# Designing a minibinder against a phasin protein

Our target is a phasin protein from the Rhizobium/Agrobacterium group, or possibly one domain of it. The site comprises two helical stretches and a loop, with a mix of aromatic, small and charged side chains.

Here is the target: MTEFQDIRIVELSEGESGAAEGPLTTMVLQLSADTPAAWSDAFNETWKGRASVMRRAATACGGTITSACMPYELQSQITEMNKIIAETNAFYRHSVEQAAARQDLELKHLKATLKYD

And here is our 86-residue starting binder: SPLTARERAAAKLFGLARLAREIGDPGAGKFIEFQARLYAGPSADRLEPDDDDDWDPEEREIVVRILRIARRFNPNAERLLRRVLQ

A model of the two together, with the target as the first chain:
Amino acid sequence: MTEFQDIRIVELSEGESGAAEGPLTTMVLQLSADTPAAWSDAFNETWKGRASVMRRAATACGGTITSACMPYELQSQITEMNKIIAETNAFYRHSVEQAAARQDLELKHLKATLKYD
Amino acid sequence: SPLTARERAAAKLFGLARLAREIGDPGAGKFIEFQARLYAGPSADRLEPDDDDDWDPEEREIVVRILRIARRFNPNAERLLRRVLQ
């Protein structure tokens, strides 16, 4: 099982950002690694469900988070994203480690029940 | 004033977070609490855990949605989801 490393926002992707979406601008934030599918699902559903007066869509997929927003909003969005990223990292790591520990126990129990004679 | 559906669901989620800790998964408990706070917004700090078994359909739907966030990689979230769906 591969050890999970925390995902973080690295930088704004100048090459992928800047397209207009009506009055909004597409902003692409590069992540430190490709996200596991379950990690992205958790981030995306958390982002959609949070209580907020001004909500902008955002989607984590692979190595990026993409949002359409006003440029002056981007720093505050990154601040909110970082809170969710931190909790998603912690829960994902916890759950991966818990699954690995359970698998180890299952193999030990199997080994104890085998007969070789 | 009366609690909103979001606030009622969050109170139920705080109860489930306590249950997650009791069954030995404090990490799932922490994540469920985080989700409850985000879903209820600023009023979350004033909510008490609600362990009552009288769920209205709106509370249940919200709670199920939130538990599904975690169930793909956490078996205890799946166990909690199954209890809610009984």
């Amino acid at each position: 099982m591969t050890e999970f490393q925390d995902i973080r926002i690295v930088e704004l992707s100048e090459g992928e950002s800047g397209a207009a979406e009506g009055p909004l601008t597409t902003m692409v934030l590069q992540l430190s690694a490709d996200t596991p599918a379950a990690w992205s699902d958790a981030f995306n559903e958390t982002w959609k469900g949070r209580a907020s007066v001004m909500r902008r869509a955002a989607t984590a997929c692979g190595g990026t988070i993409t949002s359409a927003c006003m440029p002056y909003e981007l720093q505050s969005q990154i601040t909110e994203m970082n809170k969710i990223i931190a909790e998603t990292n912690a829960f994902y790591r916890h759950s991966v480690e818990q699954a690995a520990a359970r698998q180890d126990l299952e193999l030990k129990h199997l080994k104890a029940t085998l007969k070789y004679d | 004033s009366p609690l909103t559906a979001r606030e009622r669901a969050a109170a139920k989620l705080f109860g489930l977070a306590r249950l997650a800790r009791e069954i030995g998964d404090p990490g799932a408990g922490k994540f469920i609490e985080f989700q409850a706070r985000l879903y209820a917004g600023p009023s979350a700090d004033r909510l008490e855990p609600d362990d009552d078994d009288d769920w209205d359909p709106e509370e249940r739907e919200i709670v199920v949605r939130i538990l599904r966030i975690a169930r793909r990689f956490n078996p205890n979230a799946e166990r909690l989801l199954r209890r809610v769906l009984q």

Every structure and binding effect we discuss is a model prediction, not an experimental finding.

At the start, the binder's second and third helices lie against the site, both touching target Phe91, while its first helix reaches target Gly49. We compare each variant with the baseline, the best design so far. Residues belong to the binder unless I assign them to the target.

(1) We begin with Ala28→Leu/Tyr39→Asn, both in the second helix. Ala28 only grazes target Phe91 and His94, and Tyr39 rests on target Gly49. Predicted binding under these mutations is improved, and this becomes the baseline. Leu28 now packs against target Phe91, while Asn39 makes little contact. The larger hydrophobic side chain probably helps by covering the ring, though the pair is not separated.

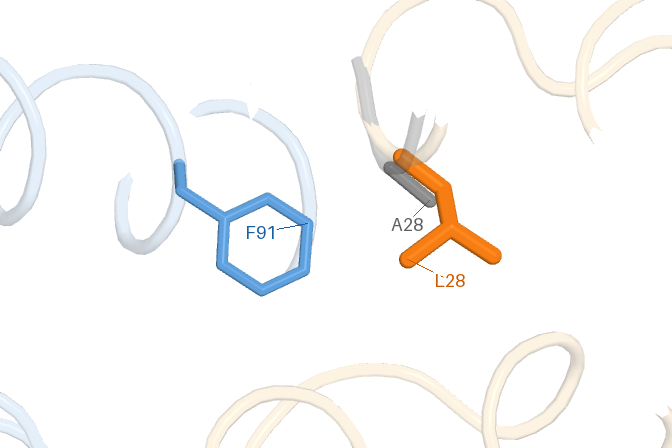
Ala28→Leu beside target Phe91, with the old side chain gray, the new one orange and the target blue. Here and below, any dashes link polar atoms that lie close in one sampled model; the text goes by what most predictions agree on, which may be fewer bonds.

(2) Leu28→Phe/Asn74→Arg changes two residues that touch target Phe91, the second from a loop. With both present, the binder's hold is expected to loosen sharply. No reliable bound structure emerges; perhaps the bulkier side chains crowd the ring.

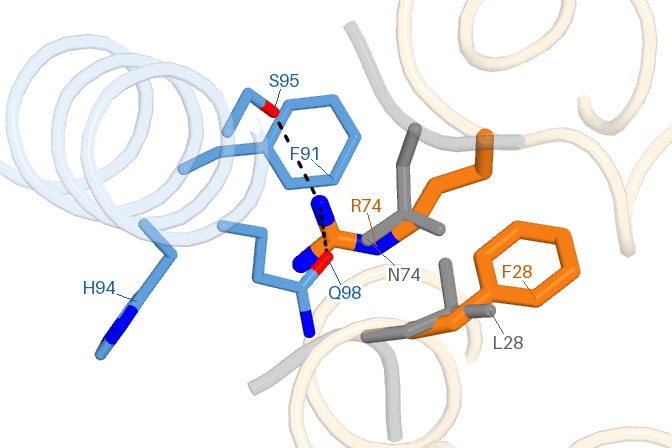
Leu28→Phe/Asn74→Arg with target Phe91, His94, Ser95 and Gln98.

(3) In Leu28→Gln/Gln35→Thr, we replace the leucine on target Phe91 and a hydrogen-bond partner of target Thr46. The computed result is much weaker binding. The binder's placement is uncertain, but glutamine may cover the ring poorly, and threonine may be too short to keep the bond.

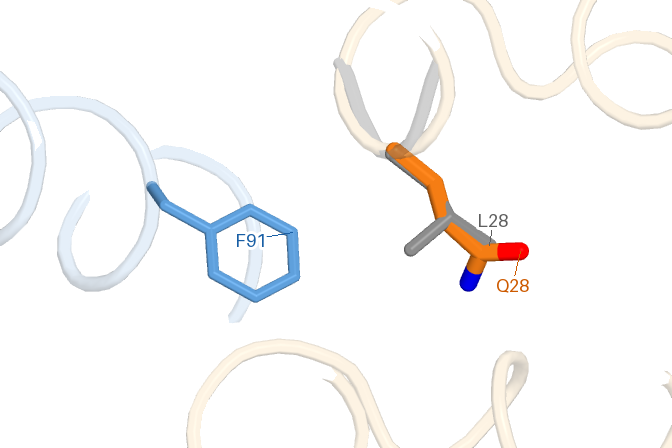
Leu28→Gln overlaid on the baseline pose, beside target Phe91.

(4) Next comes Leu28→Asn/Gly41→Phe/Ile69→Tyr. Leu28 meets target Phe91, loop residue Gly41 brushes target Ala51, and third-helix Ile69 sits against target Ala42 and Glu45. For this variant, predicted binding strength shrinks greatly. Without a dependable structure, lost hydrophobic contact and crowding by the new rings are only guesses.

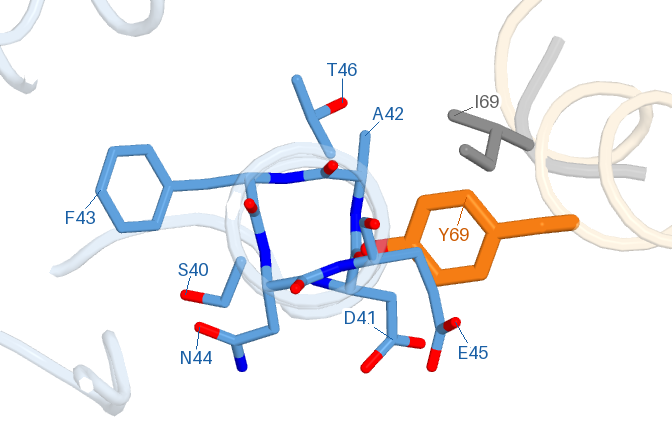
Ile69→Tyr overlaid on the baseline pose, near target Asp41, Ala42 and Glu45.

(5) Arg72→Asn/Asn74→Met alters the third helix's salt bridge to target Asp41 and the loop's contact with target Phe91. This binder is predicted to bind far less avidly than the baseline. It has no well-defined position, and losing the charge pair is one plausible cause.

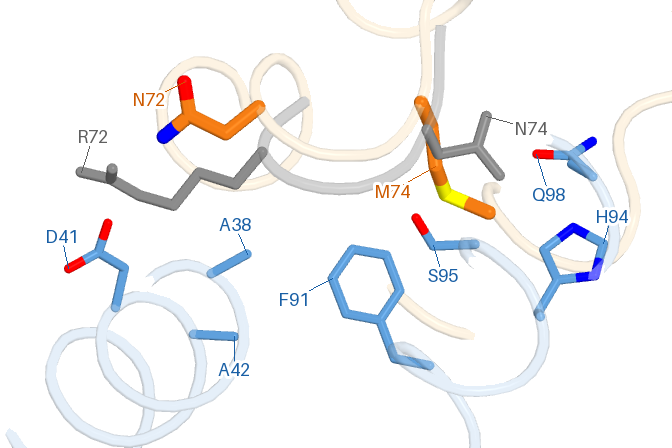
Arg72→Asn/Asn74→Met with target Asp41, Phe91 and Ser95.

(6) Now take Phe34→Leu/Arg72→Gln. Phe34 lies against target Ile84 and Glu87, and Arg72 pairs with target Asp41. Modelled binding is severely impaired. The binder shifts: Leu34 meets target Phe91, Leu28 leaves it, and Gln72 hydrogen-bonds to target Asp41. A smaller side chain and a neutral bond may anchor the two helices less well.

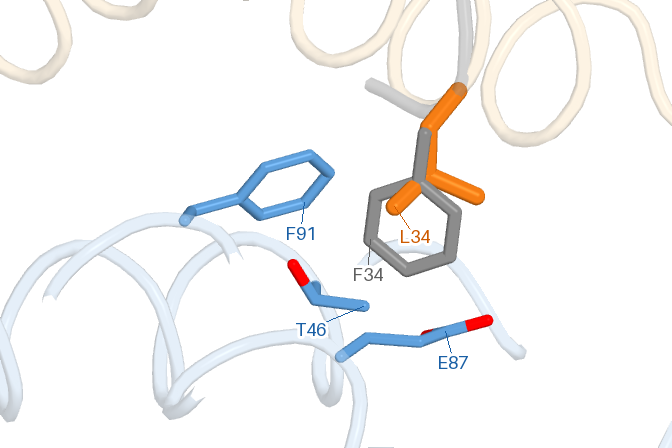
Phe34→Leu with target Thr46, Glu87 and Phe91, the old binder overlaid on the new pose.

(7) Phe31→Val/Asn74→Ile exchanges two neighbors of target Phe91. With this pair in place, the predicted hold slackens greatly. The complex cannot be modelled with confidence. Both replacements are hydrophobic, so shape or reach probably matters here too.

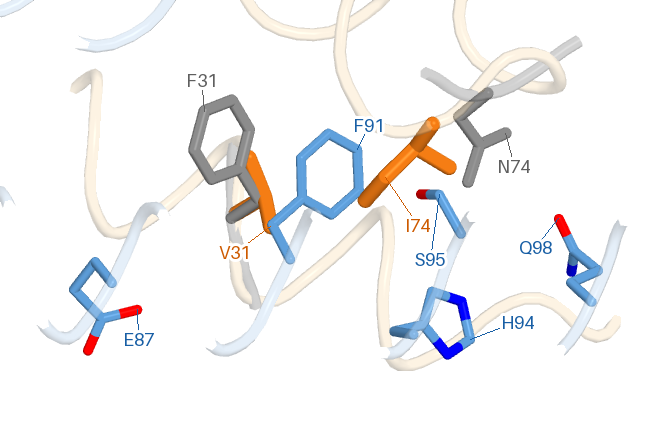
Phe31→Val/Asn74→Ile overlaid on the baseline pose, with target Glu87, Phe91 and Ser95.

(8) Arg6→Gln/Arg65→His replaces two arginines that hydrogen-bond to the target backbone, at Gly49 and Glu45 respectively. Computed for this pair: far weaker binding. No clear arrangement appears, and the shorter, largely neutral side chains may fail to reach those partners.

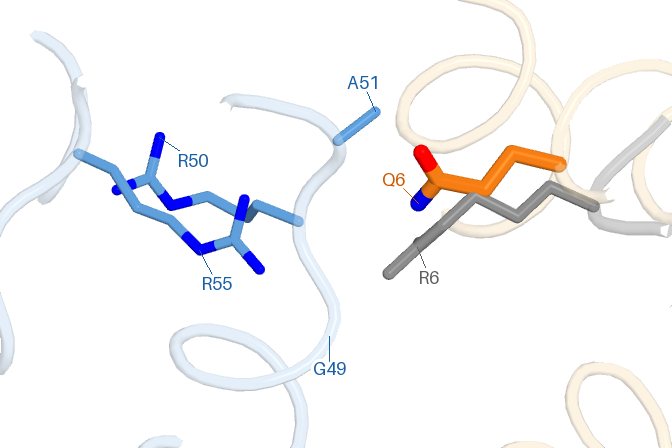
Arg6→Gln with target Gly49, Arg50, Ala51 and Arg55.

(9) Consider Asn39→Tyr/Asp52→Ser/Ile69→Ala. Asn39 skims target Gly49 and Ala51, Asp52 has no lasting contact, and Ile69 touches target Ala42 and Glu45. Predicted binding strength grows, and we carry all three forward. The restored Tyr39 covers target Gly49, Ser52 stays free, and Ala69 touches target Glu45, which gains a salt bridge from Arg65. Alanine may let the helix settle more comfortably, but we cannot divide the credit.

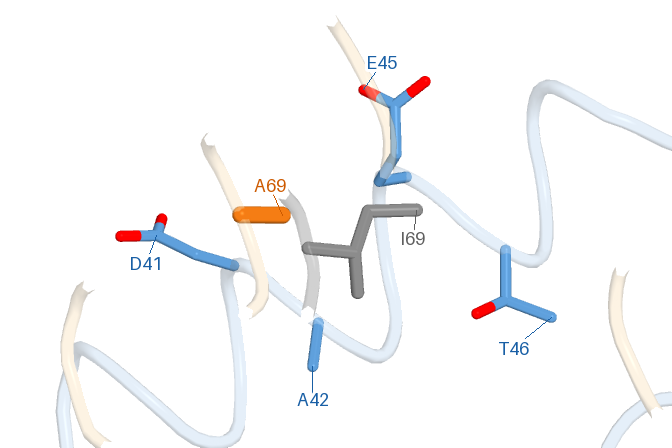
Ile69→Ala with target Asp41, Ala42, Glu45 and Thr46.

(10) Leu28→His/Arg72→His/Phe73→Thr changes the contacts with target Phe91 and Asp41, along with a ring nestled among target Ala38, Ala42, Phe91, Tyr92 and Ser95. We expect this binder, from the modelling, to bind much less avidly. Its position is unresolved. Threonine probably underfills that pocket, although either histidine could also contribute.

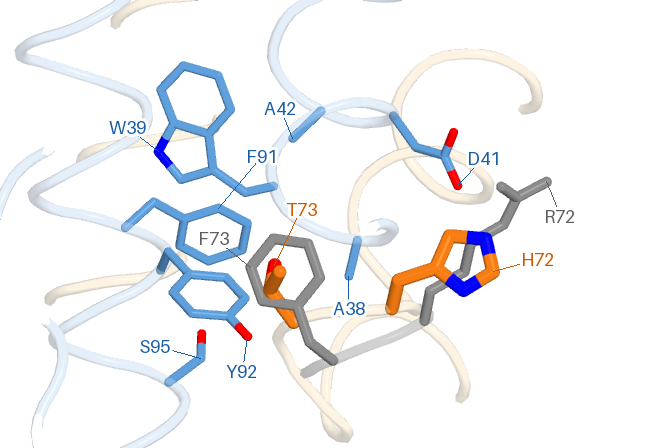
Arg72→His/Phe73→Thr overlaid on the baseline pose, with target Ala38, Asp41, Phe91 and Tyr92.

(11) With Leu28→Tyr/Phe31→Val, we change two second-helix residues lying against target Phe91. Predicted binding is heavily impaired, and no trustworthy pose results. A ring at position 28 apparently cannot stand in for the one removed at 31.

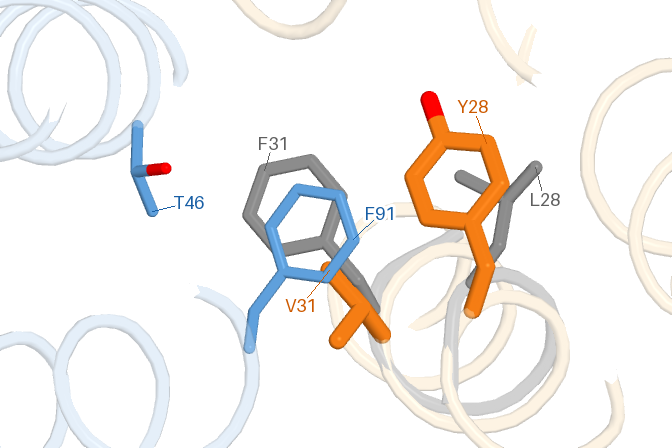
Leu28→Tyr/Phe31→Val overlaid on the baseline pose, with target Thr46 and Phe91.

(12) Next is Arg6→Tyr/Arg65→Lys/Ile66→Tyr. Arg6 bonds to target Gly49, while Arg65 pairs with target Glu45, which Ile66 hardly reaches. Given all three mutations, the modelled hold loosens drastically. There is no reliable structure to inspect, though losing arginine's reach and hydrogen bonding could matter.

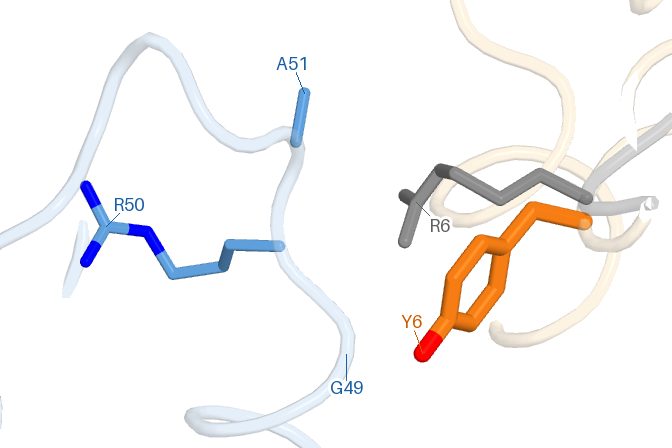
Arg6→Tyr overlaid on the baseline pose, with target Gly49, Arg50 and Ala51.

(13) Leu38→Val/Phe73→Arg replaces a leucine against target Thr46, Gly49 and Arg50, plus the ring in the pocket. The computation gives much weaker binding. The binder moves, Arg73 pairs with target Asp41, and neither it nor Leu28 touches target Phe91. The new salt bridge seems a poor exchange for the hydrophobic packing.

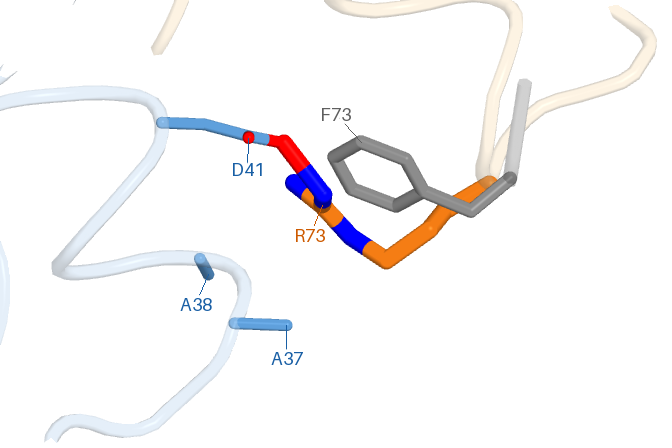
Phe73→Arg with target Ala37, Ala38 and Asp41, the old binder overlaid on the new pose.

(14) Gln35→Arg/Leu38→Ala/Phe73→Ile changes those same two positions and the glutamine bonded to target Thr46. Here the predicted strength of binding shrinks steeply. Arg35 keeps that bond and adds one to the backbone of target Glu45, but Ala38 offers only a backbone bond, and Ile73 misses target Ala42. Reduced packing may outweigh the added bonds.

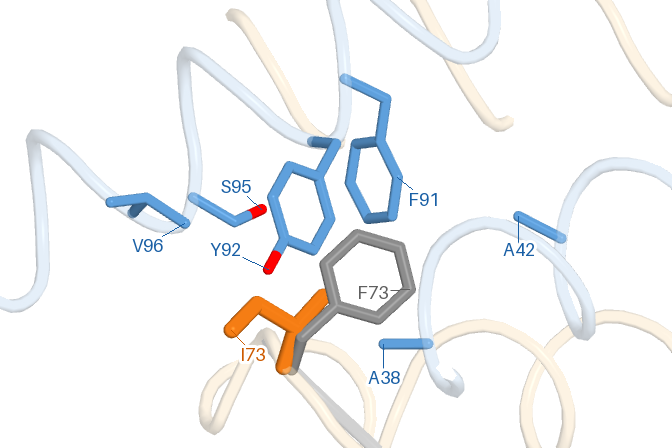
Phe73→Ile with target Ala38, Ala42, Phe91, Tyr92 and Ser95.

(15) Ile66→Tyr/Arg71→Ala lies in the third helix, where Ile66 grazes target Glu45 and Arg71 has no steady partner. This binder is predicted to bind more avidly and becomes the baseline. Tyr66 packs against target Glu45, Ala71 stays free, and Phe31 gains contacts with target Ala42 and Glu87. Tyrosine's reach may help, though removing Arg71 could too. Tyr66 also appears in variant 12, which points suspicion at the arginine mutations there.

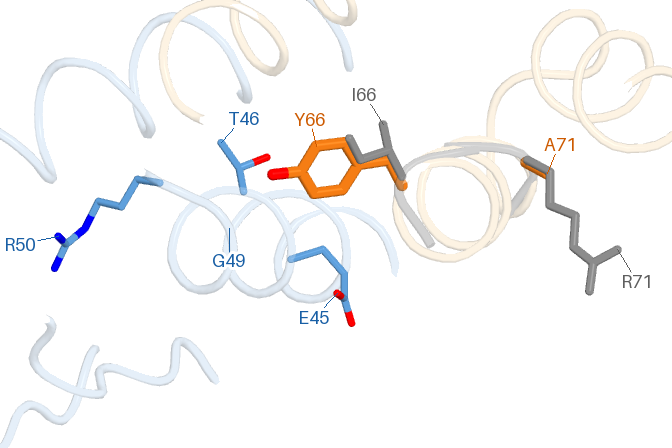
Ile66→Tyr/Arg71→Ala with target Glu45, Thr46, Gly49 and Arg50.

(16) In Arg6→Glu/Asn74→Ile, the original residues hydrogen-bond to target Gly49 and Ser95, respectively. Binding under this pair is predicted to be greatly impaired, with no convincing placement. Neither new side chain can donate a hydrogen bond, which may outweigh any attraction between Glu6 and target Arg55.

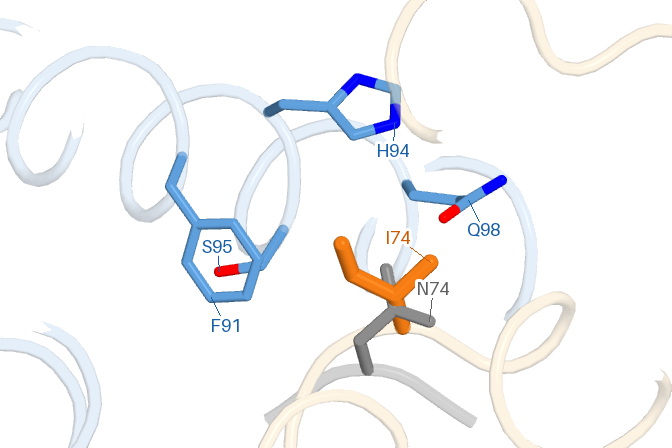
Asn74→Ile with target Phe91, His94, Ser95 and Gln98.

(17) Tyr66→Trp/Phe73→His swaps the rings at target Glu45 and in the pocket. With both present, the hold is expected to loosen markedly. Trp66 makes only glancing contact, His73 misses target Ala42, and Lys30 loses a salt bridge to target Glu87. Ring size and polarity appear to matter beyond being aromatic.

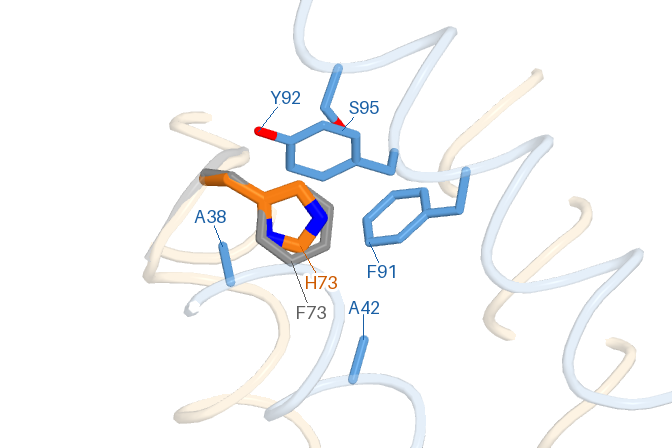
Phe73→His with target Ala38, Ala42, Phe91, Tyr92 and Ser95.

(18) Now look at Gly27→Tyr/Leu38→Asn. Gly27 brushes target Phe91 and His94, while Leu38 touches target Arg50 and Ile84 and shares a backbone hydrogen bond with target Ala51. Predicted binding strength persists at about the same level, so the baseline stays. Asn38 keeps that bond and adds one to the backbone of target Thr46. Tyr27 meets target His94, but Asp25 loses its bonds to target His94 and Gln98. Gains and losses may cancel.

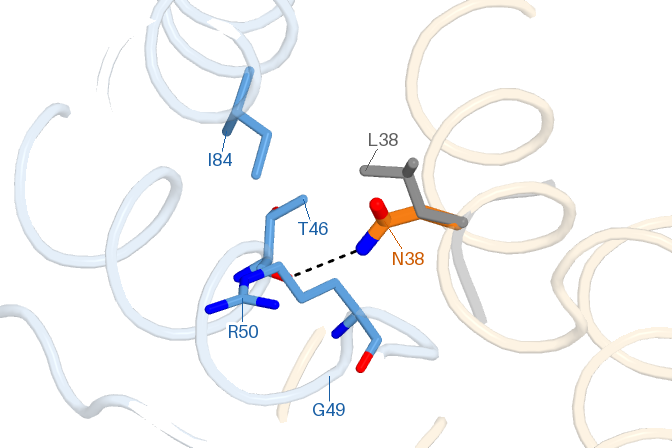
Leu38→Asn with target Thr46, Gly49, Arg50 and Ile84.

(19) Gly27→Ser/Asp50→Ser changes that same glycine and a loop residue without a steady contact. This binder is predicted to bind about as avidly as the baseline, which we keep. Ser27 touches target His94, while Asp25's hydrogen bonds and Lys30's salt bridge disappear, suggesting that those links are replaceable.

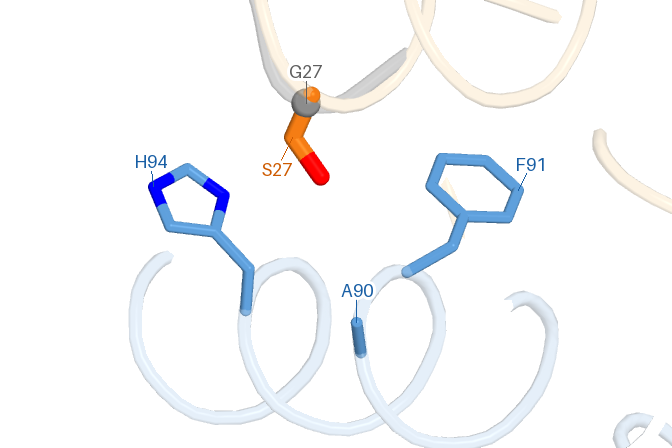
Gly27→Ser with target Ala90, Phe91 and His94.

The best design overall is variant 15, predicted to bind far better than the start, with a confidently modelled interface. It carries Ala28→Leu/Asp52→Ser/Ile66→Tyr/Ile69→Ala/Arg71→Ala.

Its sequence is: SPLTARERAAAKLFGLARLAREIGDPGLGKFIEFQARLYAGPSADRLEPDDSDDWDPEEREIVVRYLRAAARFNPNAERLLRRVLQ

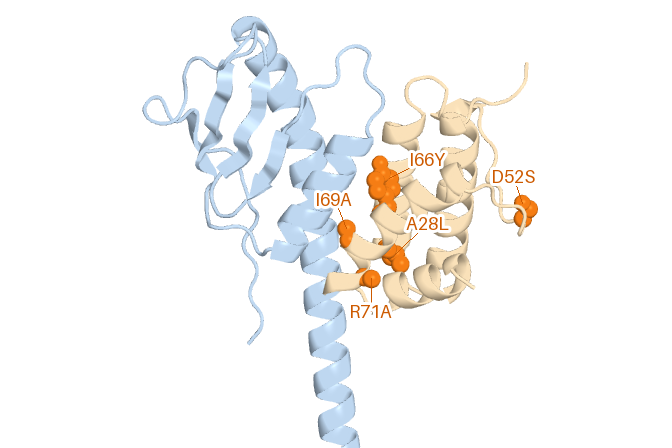
The final complex, with the target pale blue, the binder pale orange and side chains that differ from the start as orange spheres.

So what does this target want? The predictions favor hydrophobic cover for target Phe91 from Leu28 and Phe31, with Phe73 filling the adjoining pocket and Phe34 against target Ile84 and Glu87. Along the acidic stretch, they favor Arg72 and Arg65 opposite target Asp41 and Glu45, with a small Ala69 and a larger Tyr66 nearby. They also favor keeping the hydrogen bonds from Arg6, Gln35 and Asn74 to target Gly49, Thr46 and Ser95.

Positions 27 and 38 allow some variation. The changes to avoid are polar or aromatic replacements for Leu28, smaller or charged replacements for the interface phenylalanines, and loss of Asn74 or the contacting arginines. Since every variant combines mutations, each of these single-position preferences remains an inference.